# Reading a nanobody interface, substitution by substitution

The surface this nanobody covers, on a bacterial nucleic-acid-binding protein, combines helical stretches bearing hydrophobic side chains with two loops rich in charged ones.

Target sequence: MTGIDTNVLVRYITRDHPEQYKAAKRHLESNCTQEDPGYVNVIVLCELAWVLTTAYDAASEEVARVIDQLLRTRQLQIQCRDQVRSALAEHRDSRAGFPDCLIGHLNREEGAGETVTFDQDAAQMGRWRELEW

Starting nanobody: QVQLQESGGGLVQPGGSLRLSCAASGRITVAYVSSWFRQAPGKEREFVATASRGGRVTFYADSVQGRFTVSRDNAKNTVYLQMNSLKPEDTAVYYCAILLFLGSRDYYDYWGQGTQVTVSS

Modelled complex:
Amino acid sequence: MTGIDTNVLVRYITRDHPEQYKAAKRHLESNCTQEDPGYVNVIVLCELAWVLTTAYDAASEEVARVIDQLLRTRQLQIQCRDQVRSALAEHRDSRAGFPDCLIGHLNREEGAGETVTFDQDAAQMGRWRELEW
Amino acid sequence: QVQLQESGGGLVQPGGSLRLSCAASGRITVAYVSSWFRQAPGKEREFVATASRGGRVTFYADSVQGRFTVSRDNAKNTVYLQMNSLKPEDTAVYYCAILLFLGSRDYYDYWGQGTQVTVSS
Repeated sequence: MTGIDTNVLVRYITRDHPEQYKAAKRHLESNCTQEDPGYVNVIVLCELAWVLTTAYDAASEEVARVIDQLLRTRQLQIQCRDQVRSALAEHRDSRAGFPDCLIGHLNREEGAGETVTFDQDAAQMGRWRELEW
Repeated sequence: QVQLQESGGGLVQPGGSLRLSCAASGRITVAYVSSWFRQAPGKEREFVATASRGGRVTFYADSVQGRFTVSRDNAKNTVYLQMNSLKPEDTAVYYCAILLFLGSRDYYDYWGQGTQVTVSS
């Protein structure tokens, strides 16, 4: 099992560097298998969402489709898969970014009653609270 | 339906400059990168440069690094390739392409017709 860094996913998705894309494609499509998967952790998923949005001008729905495709990729093992799926659904139904949605679901899984924030869009989610200042 | 049209090719002396343009005729509403490729006679098509839609991310082939600059005019839906310090080895047909993030992993989603660049005394 190999861990997958954010830049490997970025090269694979954007194809903006053809040689690194070729290496990423071979690793993700040939070297990774259901029996020996690539591992994608939640830090990588959040960084991926951020990079696609800020550096590549991807819209919210495009980020959601990328995450959904990763979840559907049988040779990838996704950390906290159930929470990632829940965060994706919430992201599609709200103005909150995917990383914020995932933060909330991960916190709730660990028993947090609520997540506090200064972000007004994130505060619209259930079990979130805007901190006053 | 997106159609790509390259322009700006021509004959130039070594050390000269050209600016290629690639105009897109349709609207692309999903994330993508724009890439330039070239093909010399008897050779395989090779990568030249890539730009993200916003121009914030660029990559260049080693053979053109420092001599070529890719840029984008979003108002005109056009990507440019500024080619400086041209060499005879830069002689090729230059193609632009658009690669969608969720497109095929095996081919380019949109591809232009090409424009000839000839660097010769």

The structures and outcomes here all come from computation, and none has been measured. Nanobody numbering runs sequentially along the chain, not by an antibody scheme. Every substitution is in the binder, and each trial is compared with the incumbent, the best design so far.

## 1. What does T50L/S52A/R53N/R105K do?

The modelled interface deteriorates sharply. In CDR2, Thr50 hydrogen-bonds to the backbone of target Asp16, and Arg53 to that of target Asp57. Leu50 cannot make such a bond and lies against target Pro18 instead, while the shorter Asn53 only grazes target Ala55. Ala52 gives up serine's packing on target Tyr56, and Lys105 in CDR3 makes little contact. The binder shifts and loses further CDR2 hydrogen bonds, though no single substitution can be blamed.

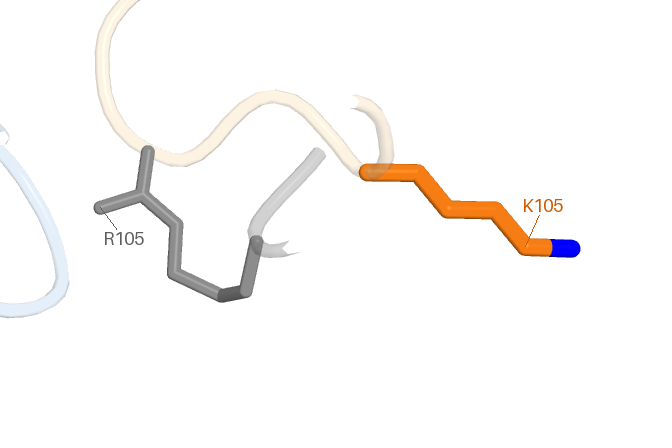
R105K, with the old binder laid onto the new pose, the old side chain gray and the new orange; target residues, blue in these close-ups, are too distant to be drawn. In every panel, a dashed line is a polar contact in that particular model; some don't hold up in repeat predictions, and the text doesn't count them.

## 2. How does V30I/T50I/F101L/D109S fare?

It underperforms badly in silico, and no reliable binding arrangement emerges. Val30 in CDR1 was peripheral, but Thr50's hydroxyl, the Phe101 ring against target Ile13, Thr14 and Tyr56, and Asp109's salt bridge to target Arg15 all disappear together. Any of those losses could contribute.

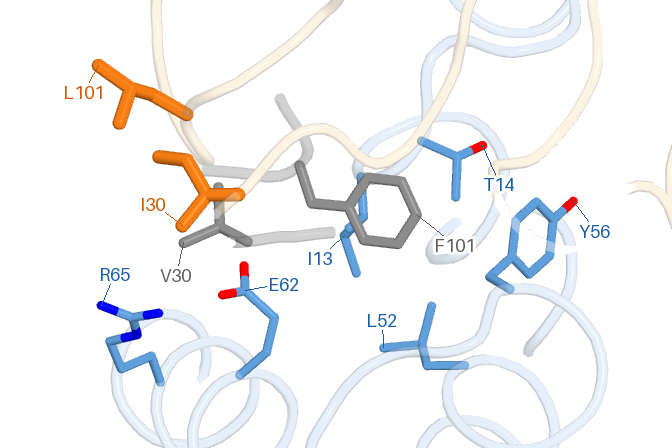
F101L and V30I, laid onto the earlier pose, near target Ile13, Thr14, Leu52, Tyr56, Glu62 and Arg65.

## 3. What follows from R53L/F101V/S104A/R105K?

Predicted affinity falls steeply, and the binder's placement becomes uncertain. Leucine cannot reproduce Arg53's hydrogen bond to target Asp57, and valine offers much less packing surface than Phe101. These are likelier causes than Ala104, since Ser104 bonded to target Arg15 through its backbone, but that is an inference.

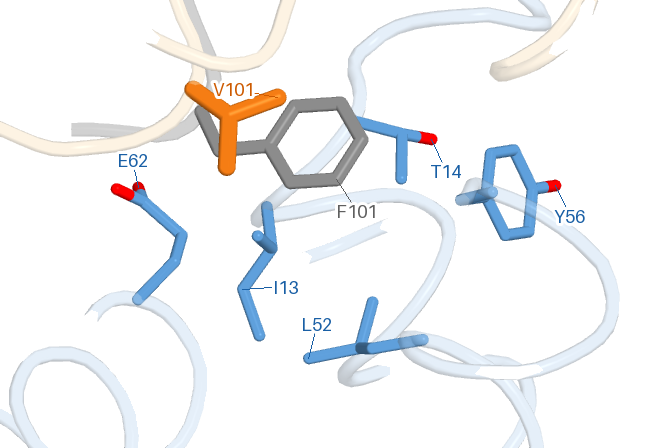
F101V, laid onto the earlier pose, near target Ile13, Thr14, Leu52, Tyr56 and Glu62.

## 4. What about R53F/F59S/R105S/Y107F?

This variant is expected to be a much weaker binder, with no trustworthy pose. Phe53 has no side-chain donor for the backbone of target Asp57, and Ser59 removes a ring that covered target Arg11, Asp16 and His17. Their effects cannot be separated from those of the CDR3 substitutions.

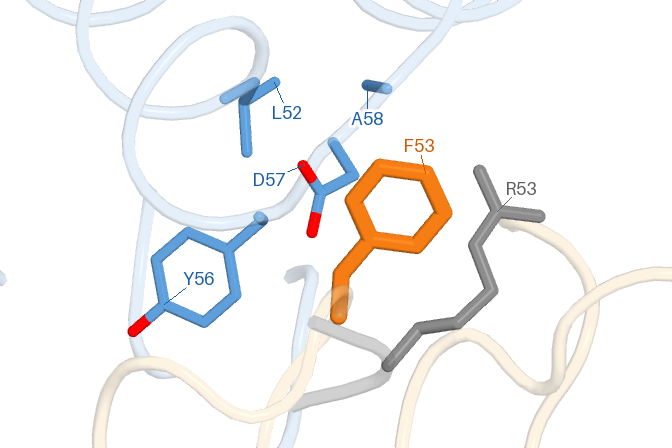
R53F, laid onto the earlier pose, near target Leu52, Tyr56, Asp57 and Ala58.

## 5. What happens with Y107H?

The modelled interface improves, and this variant becomes the incumbent. Tyr107 in CDR3 had a backbone hydrogen bond to target Arg15, whereas His107 has no persistent partner on the target. The contacts do not explain the gain.

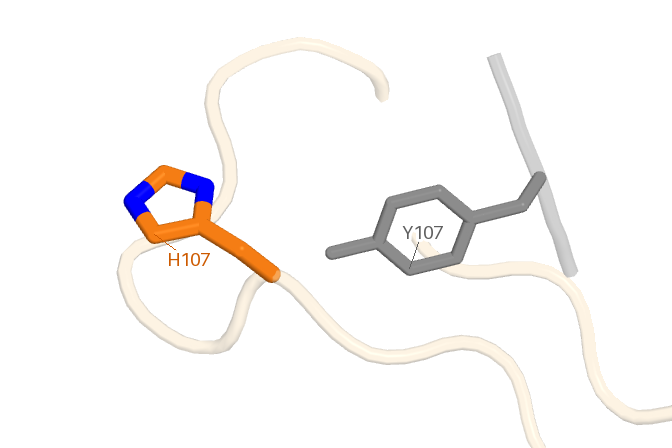
Y107H, with the old binder laid onto the new pose and no target residue near enough to draw.

## 6. What does L100P change?

The substitution is predicted to be harmless but no better, so it is not kept. Both leucine and proline at this CDR3 position hydrogen-bond to target Arg15 through the backbone. Proline lacks an amide hydrogen but keeps its carbonyl, which presumably suffices.

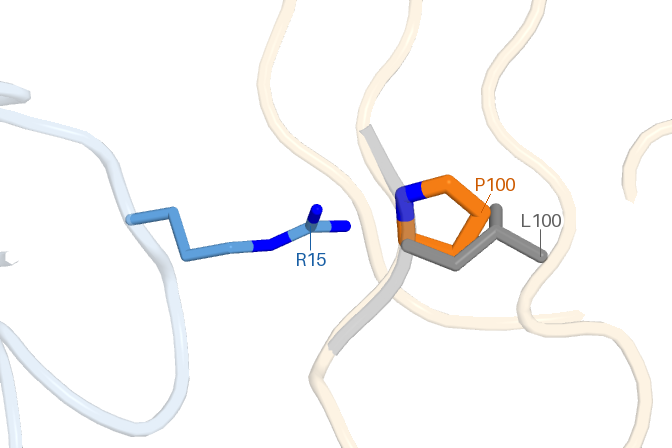
L100P beside target Arg15.

## 7. How does F101N compare?

Predicted affinity drops a long way. In the incumbent, Phe101 rests on target Ile13, Thr14, Leu52 and Tyr56. The small, polar asparagine leaves that largely hydrophobic patch and merely brushes target Glu62 and Arg65. The binder moves, gaining some CDR1 packing but losing Leu102's backbone bond to target Ile13 and Asp109's salt bridge. Nonpolar bulk at 101 appears to hold CDR3 in place.

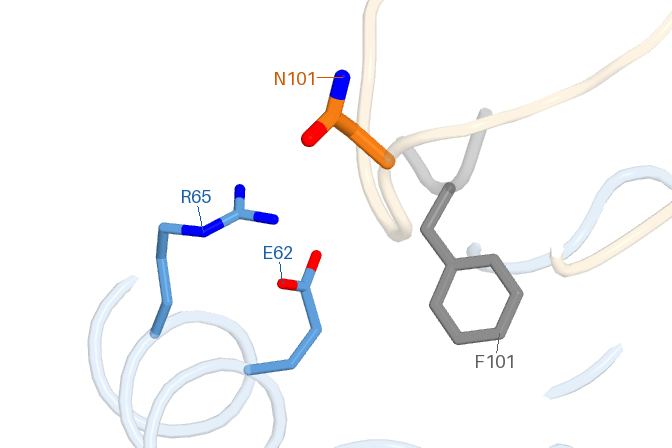
F101N, with the old binder laid onto the new pose, near target Glu62 and Arg65.

## 8. What comes of R105E?

Predicted affinity holds level, and the incumbent stays. Arg105 lies against target Arg65, putting two positive charges together. Glutamate removes that pairing but finds no lasting contact here, so relief from repulsion may simply offset lost packing.

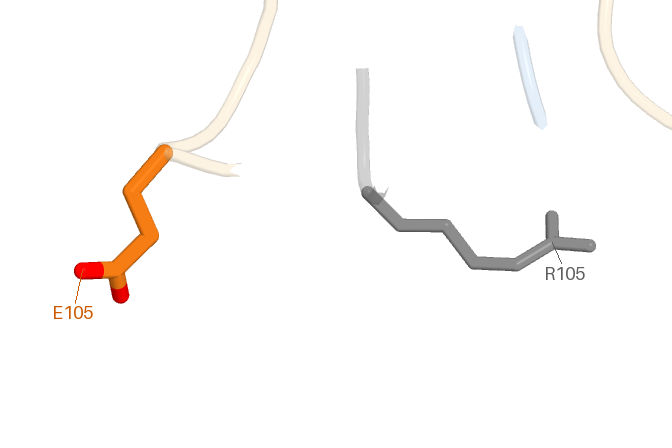
R105E, with the old binder laid onto the new pose and no target residue within drawing range.

## 9. Where does S52A/R53K/L99M/R105S lead?

To a far poorer modelled interface. Lys53 still bonds to the backbone of target Asp57, Met99 still packs on target Arg15, and Ser105 gains a backbone bond there. Ala52, however, loses the incumbent's hydrogen bond from serine to target Ala55. The pose shifts, and binder Gly54 trades its bond with Asp57 for one with Ala55. Both trials containing S52A show a shift, which suggests a positioning role for the hydroxyl without isolating it.

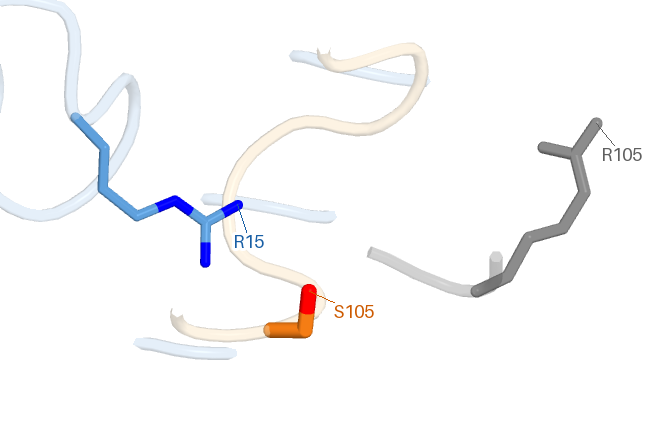
R105S, with the old binder laid onto the new pose, beside target Arg15.

## 10. What is the effect of A31V/R53K/R56V/F59Q?

The set is predicted to be very harmful, leaving no dependable model of the complex. Valine adds bulk where Ala31 met target Ala58, and Lys53 alters the donor to target Asp57. Val56 cannot make arginine's bond to the backbone of target Thr54, and Gln59 lacks the ring that covered target Arg11, Asp16 and His17. The damage may be cumulative.

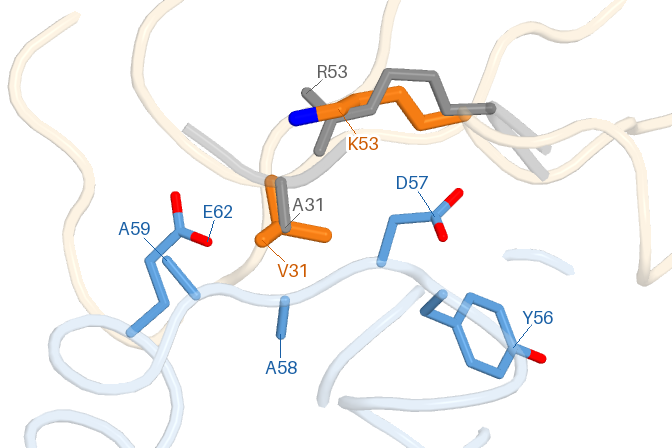
A31V and R53K near target Tyr56, Asp57, Ala58, Ala59 and Glu62.

## 11. What does S34T/L99I/F101L/R105E produce?

It ties in silico and is not adopted. Position 34 stays off the target, Ile99 preserves packing on target Arg15, and Glu105 only skims target Arg65. Leu101 keeps target Ile13 and Thr14, though not Leu52 or Tyr56. A sizeable aliphatic side chain can therefore serve here, hinting that F101L alone does not account for trial 2.

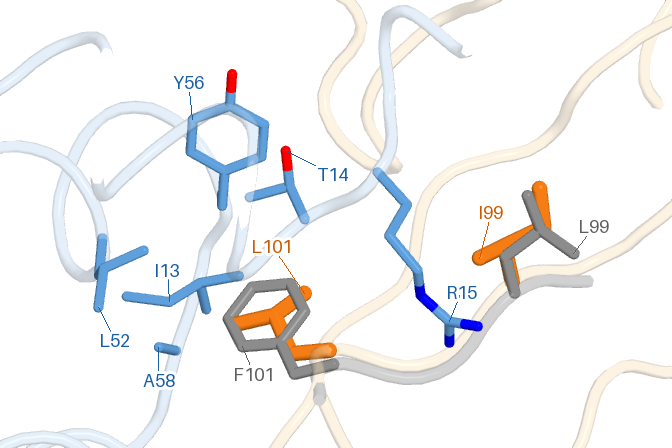
F101L and L99I near target Ile13, Thr14, Arg15, Leu52, Tyr56 and Ala58.

## 12. How does A31P perform?

The modelled interface deteriorates markedly. This CDR1 residue swaps packing on target Ala58 for Glu62, while in CDR3 Leu102 loses both its packing and its backbone bond to target Ile13. Proline's constrained backbone may disturb how the neighboring loops sit together.

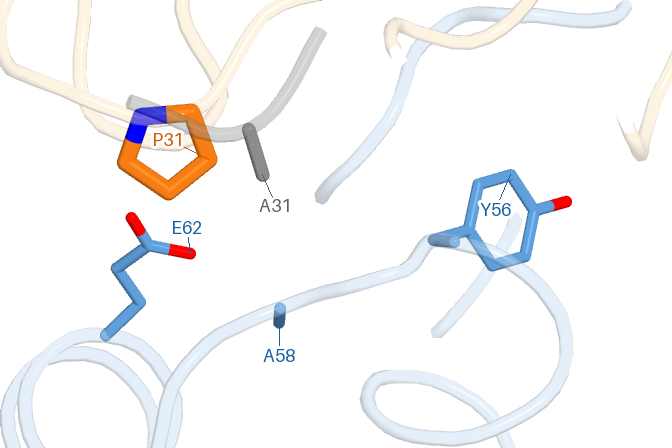
A31P near target Tyr56, Ala58 and Glu62.

## 13. What results from V33F?

A much weaker binder is expected, and its position on the target is unresolved. Val33 in CDR1 fits against target Asp16 and Tyr56, between the two target loops. A phenyl ring is probably too large for that space.

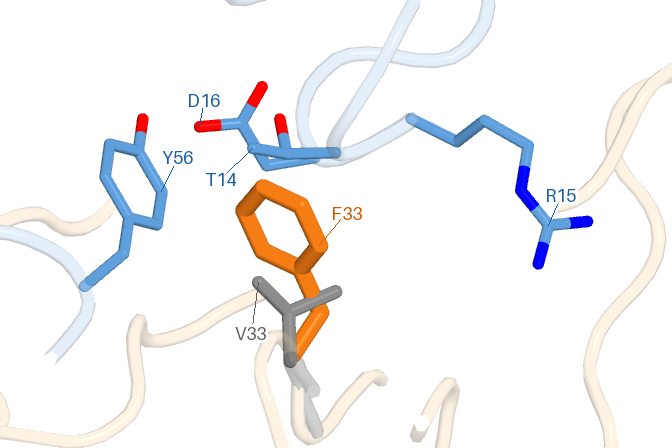
V33F, laid onto the earlier pose, near target Thr14, Arg15, Asp16 and Tyr56.

## 14. What does V30G/L100P/R105E/H107Y do?

It outperforms the incumbent in silico and replaces it. Glu105 now forms a salt bridge with target Arg65, and the restored Tyr107 packs on target Arg15. Pro100 keeps its backbone bond and Gly30 stays peripheral. Elsewhere, Arg53 gains a salt bridge to target Glu62, while Ala31 leaves target Ala58. Better charge pairing is a plausible reason, but L100P and R105E were each neutral alone, so the credit belongs to the combination.

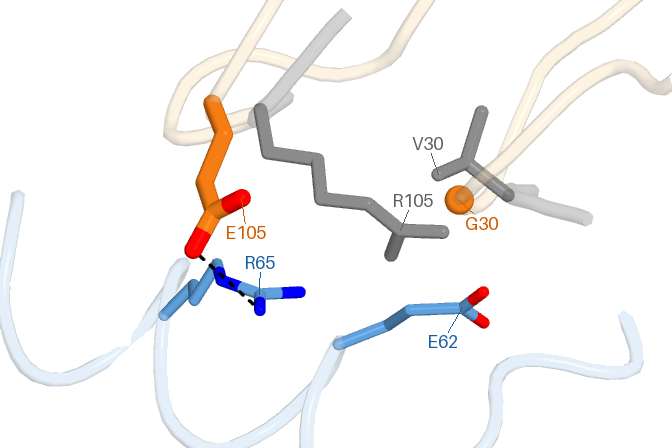
R105E and V30G near target Glu62 and Arg65.

## 15. What happens with D109K?

Predicted affinity falls, and the incumbent stands. Asp109 in CDR3 forms a salt bridge with target Arg15, which the like-charged lysine hardly reaches. Glu105 also loses its hold on target Arg65, suggesting that the disturbance spreads along the loop.

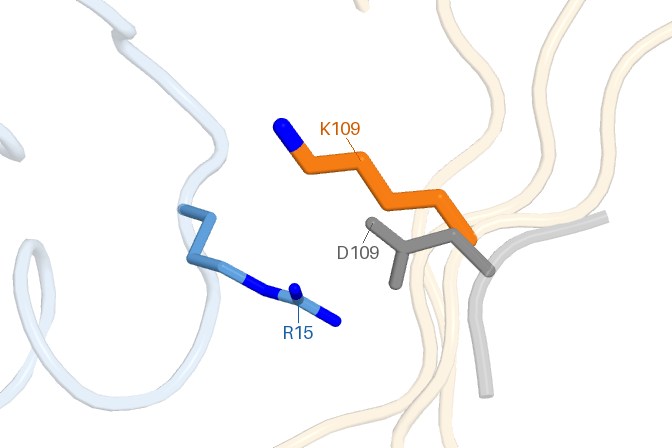
D109K beside target Arg15.

## What does this target want from a binder?

The best design comes from trial 14. It differs from the start by V30G/L100P/R105E, has a confidently modelled interface, and is predicted to bind far better.

Final nanobody: QVQLQESGGGLVQPGGSLRLSCAASGRITGAYVSSWFRQAPGKEREFVATASRGGRVTFYADSVQGRFTVSRDNAKNTVYLQMNSLKPEDTAVYYCAILPFLGSEDYYDYWGQGTQVTVSS

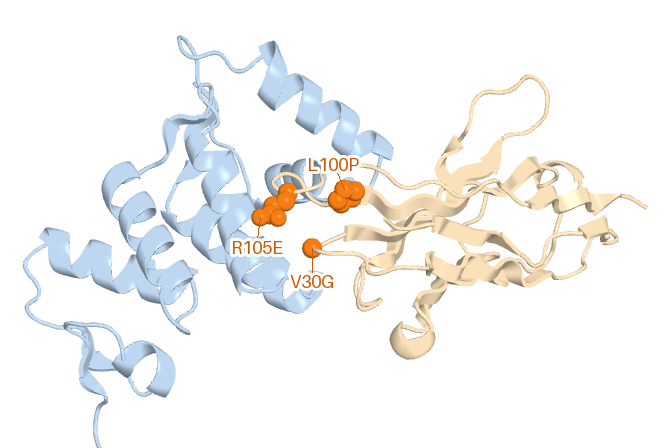
The final complex, with the target pale blue, the binder pale orange and the side chains that differ from the start as orange spheres.

The predictions favor a substantial hydrophobic residue at binder position 101, over target Ile13, Thr14, Leu52 and Tyr56, with Leu102 bonded to the Ile13 backbone. They favor acidic partners for the target's arginines: Asp109 for Arg15 and, in the final combination, Glu105 for Arg65. Position 100 works through its backbone and accepts leucine or proline.

In CDR2, the models favor retaining the hydroxyls of Thr50 and Ser52, the donors Arg53 and Arg56 at the target's Thr54–Asp57 stretch, and the Phe59 ring, although these were only changed in groups. In CDR1, they favor the compact Ala31 and Val33.

The clearest predicted hazards are proline at 31, an aromatic ring at 33, a small polar residue at 101 and a positive charge at 109.